# Designing a helical minibinder against PagP

How does a small helical protein settle in one place on a curved sheet of largely greasy and aromatic side chains? Such groups offer plenty of surface to bury but little direction. That is the problem posed by this site on Escherichia coli PagP, the outer-membrane barrel that transfers palmitate to lipid A.

Target sequence: NADEWMTTFRENIAQTWQQPEHYDLYIPAITWHARFAYDKEKTDRYNERPWGGGFGLSRWDEKGNWHGLYAMAFKDSWNKWEPIAGYGWESTWRPLADENFHLGLGFTAGVTARDNWNYIPLPVLLPLASVGYGPVTFQMTYIPGTYNNGNVYFAWMRFQF

Starting binder, 63 residues in two helices: SDEELEKELEFDLGMMKLQARLLYILAEKYGGIAAEIARQTYADTLVNIKETEEALEEVRRRQ

Co-folded model of the target and the binder:
């Protein structure tokens, strides 16, 4: 039920904060605005080469799944800083004999603030997907929205230490 | 103002150059597919640097 889910969620966050196994460096790689949800003239003007960075704490639990706490800031297609901080979780599969190869699917829950809202913090819940090898992961999310606003694929590299 | 914009662009340019250097190091450290992704991101960062340098030149010219 919802109470048990929230308790587990909070415990996962607390364990990652209290007992991290690794530090992570986040480097943004790709921003892609979904062309089906935008006027072409807008997407022709966007800079889809995001830049910025972030860092985090992470662990791989007993089932081999990923837990992360992160804080990052990046510049968007309008060259405005977009801070975000939160918790991420992925169910992780290692389908090859070489167990360094891993695939993940999950979610991130956090808080972001944008310039067009006068940096009022807003909660977010977004899907996560990843592919990685050993300490290097390429991870992505989809930010839903309305026509000409949101509907963005955002991907980054995550380097584990 | 143009003065504020100039300072912002100078900061951005410095950070982009640092990111490019970091990506180069990481691509050398991690081979294979990881290096390929890092090199592509490095190339994108160089484009951002060039565009930022052009914007900075424009702002300086206007002053």
């Amino acid at each position: 039920n919802a109470d048990e889910w929230m308790t587990t969620f909070r415990e996962n966050i607390a364990q990652t904060w209290q007992q991290p196994e690794h530090y992570d460096l986040y480097i943004p790689a790709i921003t892609w605005h979904a062309r089906f949800a935008y006027d072409k003239e807008k997407t022709d003007r966007y800079n889809e080469r995001p830049w910025g960075g972030g860092f985090g704490l992470s662990r791989w639990d007993e089932k081999g799944n990923w837990h992360g706490l992160y804080a990052m800031a990046f510049k968007d297609s309008w060259n405005k800083w977009e801070p975000i901080a939160g918790y991420g979780w992925e169910s992780t599969w290692r389908p090859l004999a070489d167990e360094n190869f891993h695939l993940g699917l999950g979610f991130t829950a956090g808080v972001t603030a944008r310039d067009n809202w006068n940096y009022i913090p807003l909660p977010v819940l977004l899907p996560l997907a990843s592919v990685g090898y050993g300490p290097v992961t390429f991870q992505m999310t989809y930010i839903p929205g309305t026509y000409n606003n949101g509907n963005v694929y955002f991907a980054w590299m995550r380097f584990q230490f | 103002s143009d003065e504020e914009l100039e300072k912002e662009l100078e900061f951005d340019l410095g950070m982009m150059k640092l990111q490019a250097r970091l990506l180069y190091i990481l691509a050398e450290k991690y081979g294979g597919i990881a290096a390929e992704i890092a090199r592509q991101t490095y190339a994108d960062t160089l484009v951002n640097i060039k565009e930022t340098e052009e914007a900075l030149e424009e702002v300086r010219r206007r002053q």

All structures and binding effects here are computed, and none is measured. Each step changes the parent, the best design so far. The starting binder cannot be placed reliably on PagP, so what its residues touch is unknown.

Step 1. What do L23Y and L26A do in the binder's first helix? Result: The pair ranks lower, and the parent stays. One leucine gives way to a ring and the other to a methyl group, but with no dependable placement, contacts cannot explain the loss.

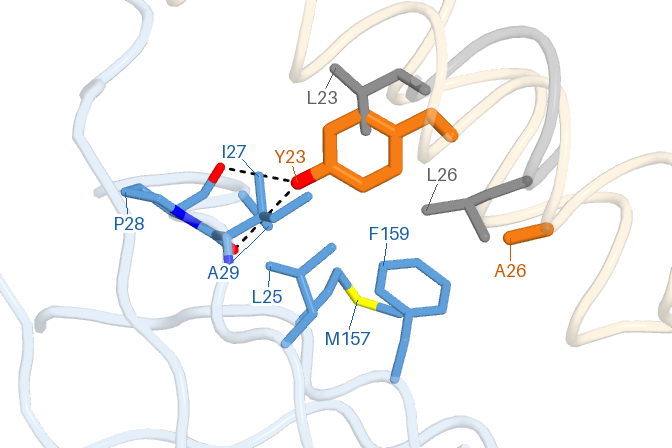
Binder changes L23Y and L26A near target L25, I27 and F159, with old side chains gray, new ones orange and target residues blue. Here and below, any dashes link polar atoms that lie close in one sampled model; some don't hold up in repeat predictions, and the text doesn't count them.

Step 2. What if E8F and D12T remove two acids from the first helix while T41I adds bulk to the second? Result: The calculation disfavors the set, and it is dropped. The binder's position remains uncertain, and no single change can be blamed.

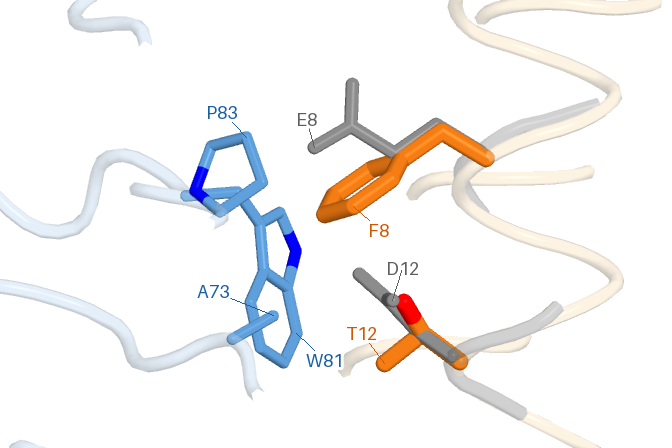
Binder changes D12T and E8F near target A73, W81 and P83, with the old binder laid onto the new pose.

Step 3. How does Q19H, an imidazole for an amide in the first helix, fare alone? Result: It is predicted to be harmless, with no real gain, and is not kept. H19 rests against target W51 and hydrogen-bonds to the backbone of target G52, suggesting that a polar group here can reach the target's main chain.

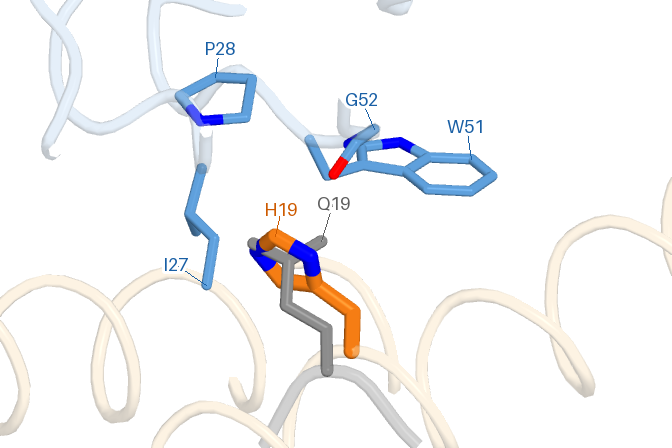
Binder change Q19H near target I27, W51 and G52.

Step 4. What about Q19Y at the same position, with A38S and D44Q in the binder's second helix? Result: This design comes out behind in the prediction and is set aside. Tyrosine may be too long where histidine fits, but there are no trustworthy contacts to check, and either companion change could be responsible.

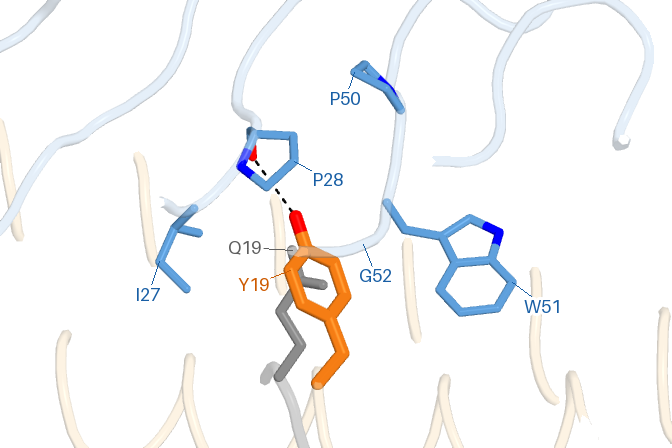
Binder change Q19Y near target I27, W51 and G52.

Step 5. What follows from M15W, M16I and L23K in the first helix? Result: The trio is computed to be unfavorable, so the parent stands. Two flexible methionines become stiffer residues and a leucine becomes charged, but the model is too uncertain to show which matters.

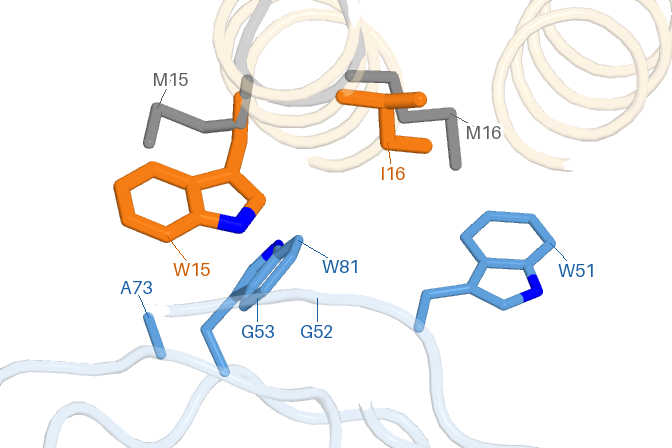
Binder changes M15W and M16I near target W51 and W81, with the old binder superimposed.

Step 6. How do M15I and L26I in the first helix combine with A34F in the second? Result: They rank about level with the parent and are not carried forward. I15 meets target W51, I26 meets target F159, and F34 spreads over a target patch including Y133, V136 and M157. These contacts look chemically suitable and do not explain the lack of gain.

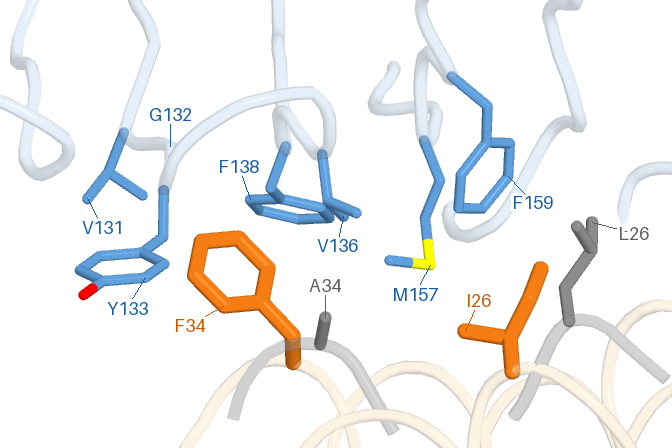
Binder changes A34F and L26I near target Y133, V136, M157 and F159.

Step 7. What happens when E8L and A34I make each helix more hydrophobic? Result: The prediction is essentially unchanged, and the starting design remains the parent. The extra nonpolar surface does not give the binder a well-defined position.

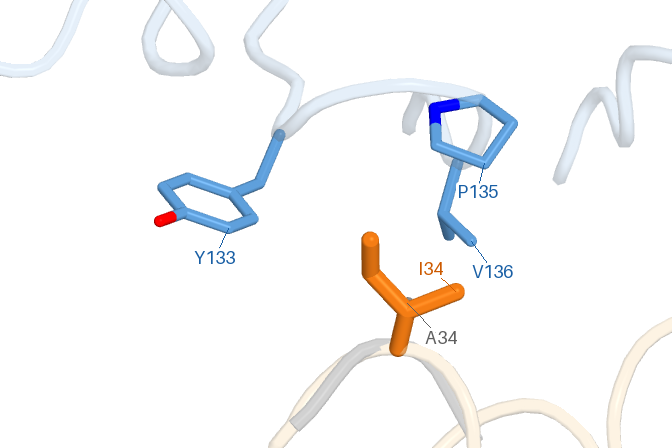
Binder change A34I near target Y133, P135 and V136, with the old binder superimposed.

Step 8. What comes of I37V and T41S, each removing one carbon from the second helix? Result: The pair ranks far higher and becomes the parent. The binder now has a defined position, with V37 against target V136 and F159, and S41 also against F159. The two residues lie one helical turn apart, so trimming them plausibly makes room for the target's phenyl ring. This step does not separate their contributions.

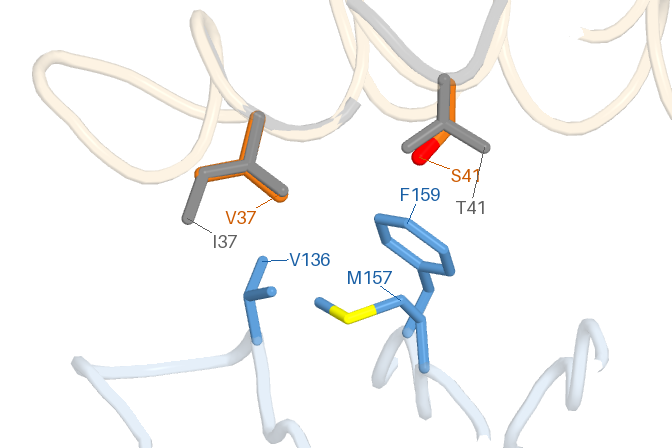
Binder changes I37V and T41S near target V136, M157 and F159, with the old binder superimposed.

Step 9. What do K17Q, L26H and L46Q do, given that binder L26 lies against target F159 and F161 while K17 and L46 have no consistent target partner? Result: The set is favored by the calculation, and all three changes are kept. H26 retains both phenylalanine contacts, adds target P135 and hydrogen-bonds to the backbone of target Q160. The binder shifts: its loop residue Y30 moves from target V136 to F161, and its L22 leaves F161. Histidine may help by offering both a flat ring and a directional bond, though its effect is not isolated.

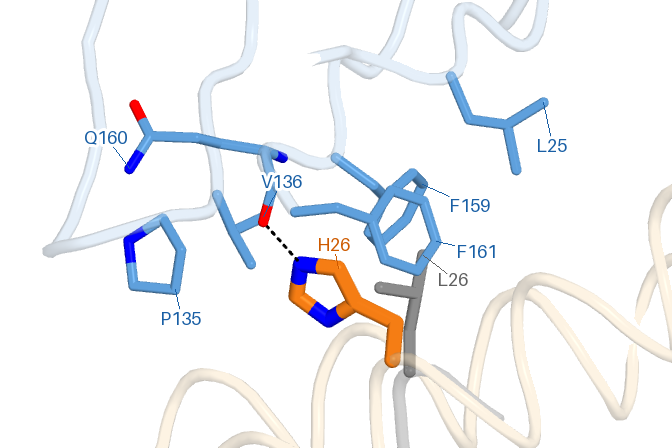
Binder change L26H near target P135, F159, Q160 and F161.

Step 10. Binder D12, M16 and Q19 all touch target W51, while D12 also forms a salt bridge with target K75 and Q19 hydrogen-bonds to the target's G52 backbone. How do D12F, M16R and Q19A fare? Result: They are predicted to be harmful and are discarded. F12 lies against target Y46, K75 and W81, and R16 keeps W51 while bonding to the backbone of target R49. Binder L5 and E8 also gain contacts. However, A19 only grazes the target, the salt bridge and G52 bond disappear, and binder Y30 loses target F161. The new interactions apparently fail to repay those lost.

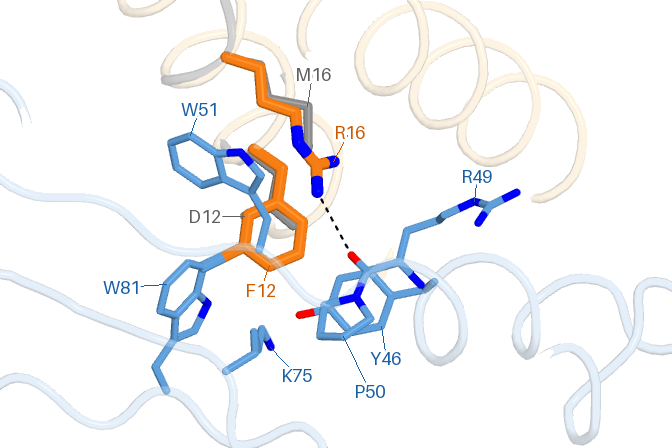
Binder changes D12F and M16R near target Y46, R49, W51 and K75, with the old binder superimposed.

Step 11. Binder L22 sits on target L25, binder L23 on target L25, I27 and F159, and binder K29 just reaches target F161. What do L22V, L23W and K29V do? Result: The design comes out far behind in the prediction and is dropped. It no longer has a reliable placement. A likely reading is that tryptophan crowds a closely fitted patch while valine falls short of it, although the changes are not tested separately.

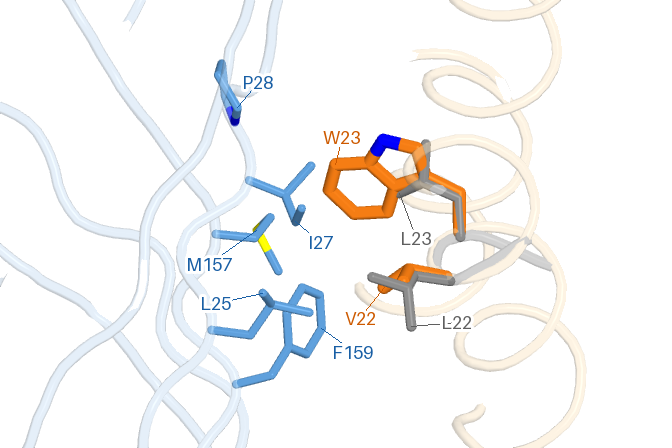
Binder changes L23W and L22V near target L25, I27 and F159, with the old binder superimposed.

Step 12. What about the aromatic changes M16F, I25Y and K29F, where binder M16 touches target W51 and binder I25 and K29 skim target F161? Result: They rank lower, leaving the parent in place. F16 still meets W51, but binder M15 and Q19 lose their packing against it, and Y25 and F29 find no lasting partner. The rigid ring at position 16 may displace its neighbors from the tryptophan.

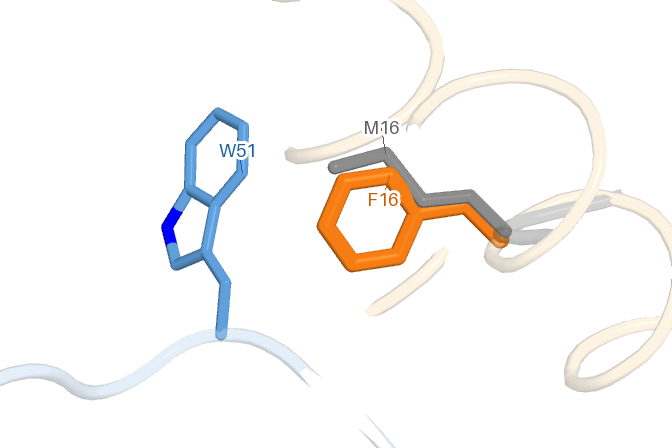
Binder change M16F beside target W51.

Step 13. What does I25E do alone, at a binder position that only brushes target F161? Result: It is computed to be slightly favorable and joins the parent. E25 makes the same marginal contact, so the interface does not explain the gain. Glutamate may simply suit a largely exposed helical position better than isoleucine does.

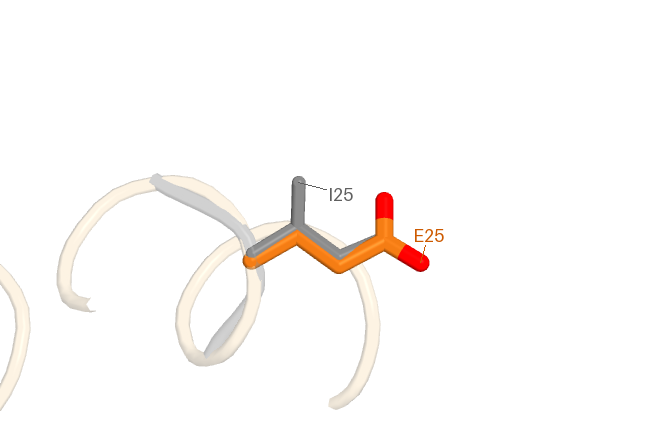
Binder change I25E, with the old binder superimposed and no target residue near enough to draw.

Step 14. Binder V37 rests on target V136 and F159, while binder E51 has no regular target contact. What happens with V37I and E51Q? Result: The pair is neutral in the prediction and is not adopted. I37 touches the same partners. Binder E8 gains a salt bridge with target K75, binder L9 and D12 reach target R49, and binder I33 loses target Y133. Tolerance of isoleucine hints that T41S matters more in step 8, though the surrounding sequence now differs.

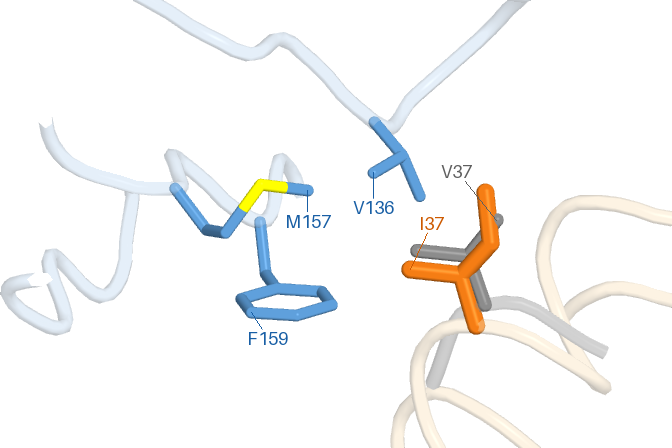
Binder change V37I near target V136, M157 and F159.

The best design is the one from step 13. It carries K17Q, I25E, L26H, I37V, T41S and L46Q, ranks far higher than the start, and has a confidently predicted interface.

Final sequence: SDEELEKELEFDLGMMQLQARLLYEHAEKYGGIAAEVARQSYADTQVNIKETEEALEEVRRRQ

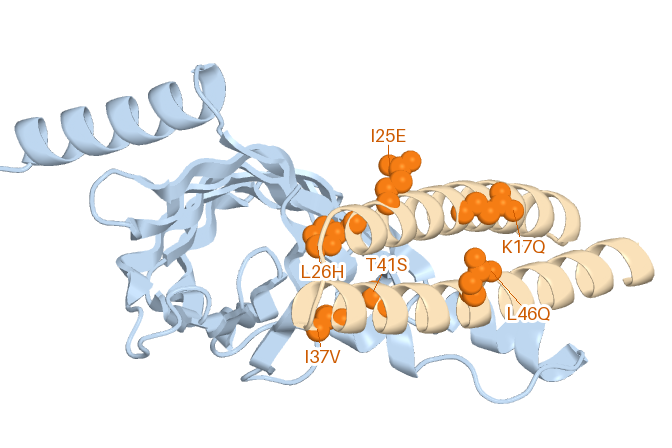
The final complex, with the target pale blue, the binder pale orange and side chains that differ from the start as orange spheres.

What does PagP want from a binder? The predictions favor compact side chains facing target F159: V37, A38 and S41, with isoleucine also tolerated at 37. Beside them, binder leucines 22 and 23 together cover target L25, I27 and F55. Binder H26 and Y30 supply polar rings that lie against target P135 and F161 and hydrogen-bond to the Q160 backbone.

Around target W51, the predictions favor flexible methionines at binder positions 15 and 16, an acid at 12 to pair with target K75, and a hydrogen-bonding residue such as glutamine at 19 for the G52 backbone. They disfavor designs that put a large ring or a charge at 23, replace M16, or give up the polar groups at 12 and 19, although each of these warnings rests on changes made in combination.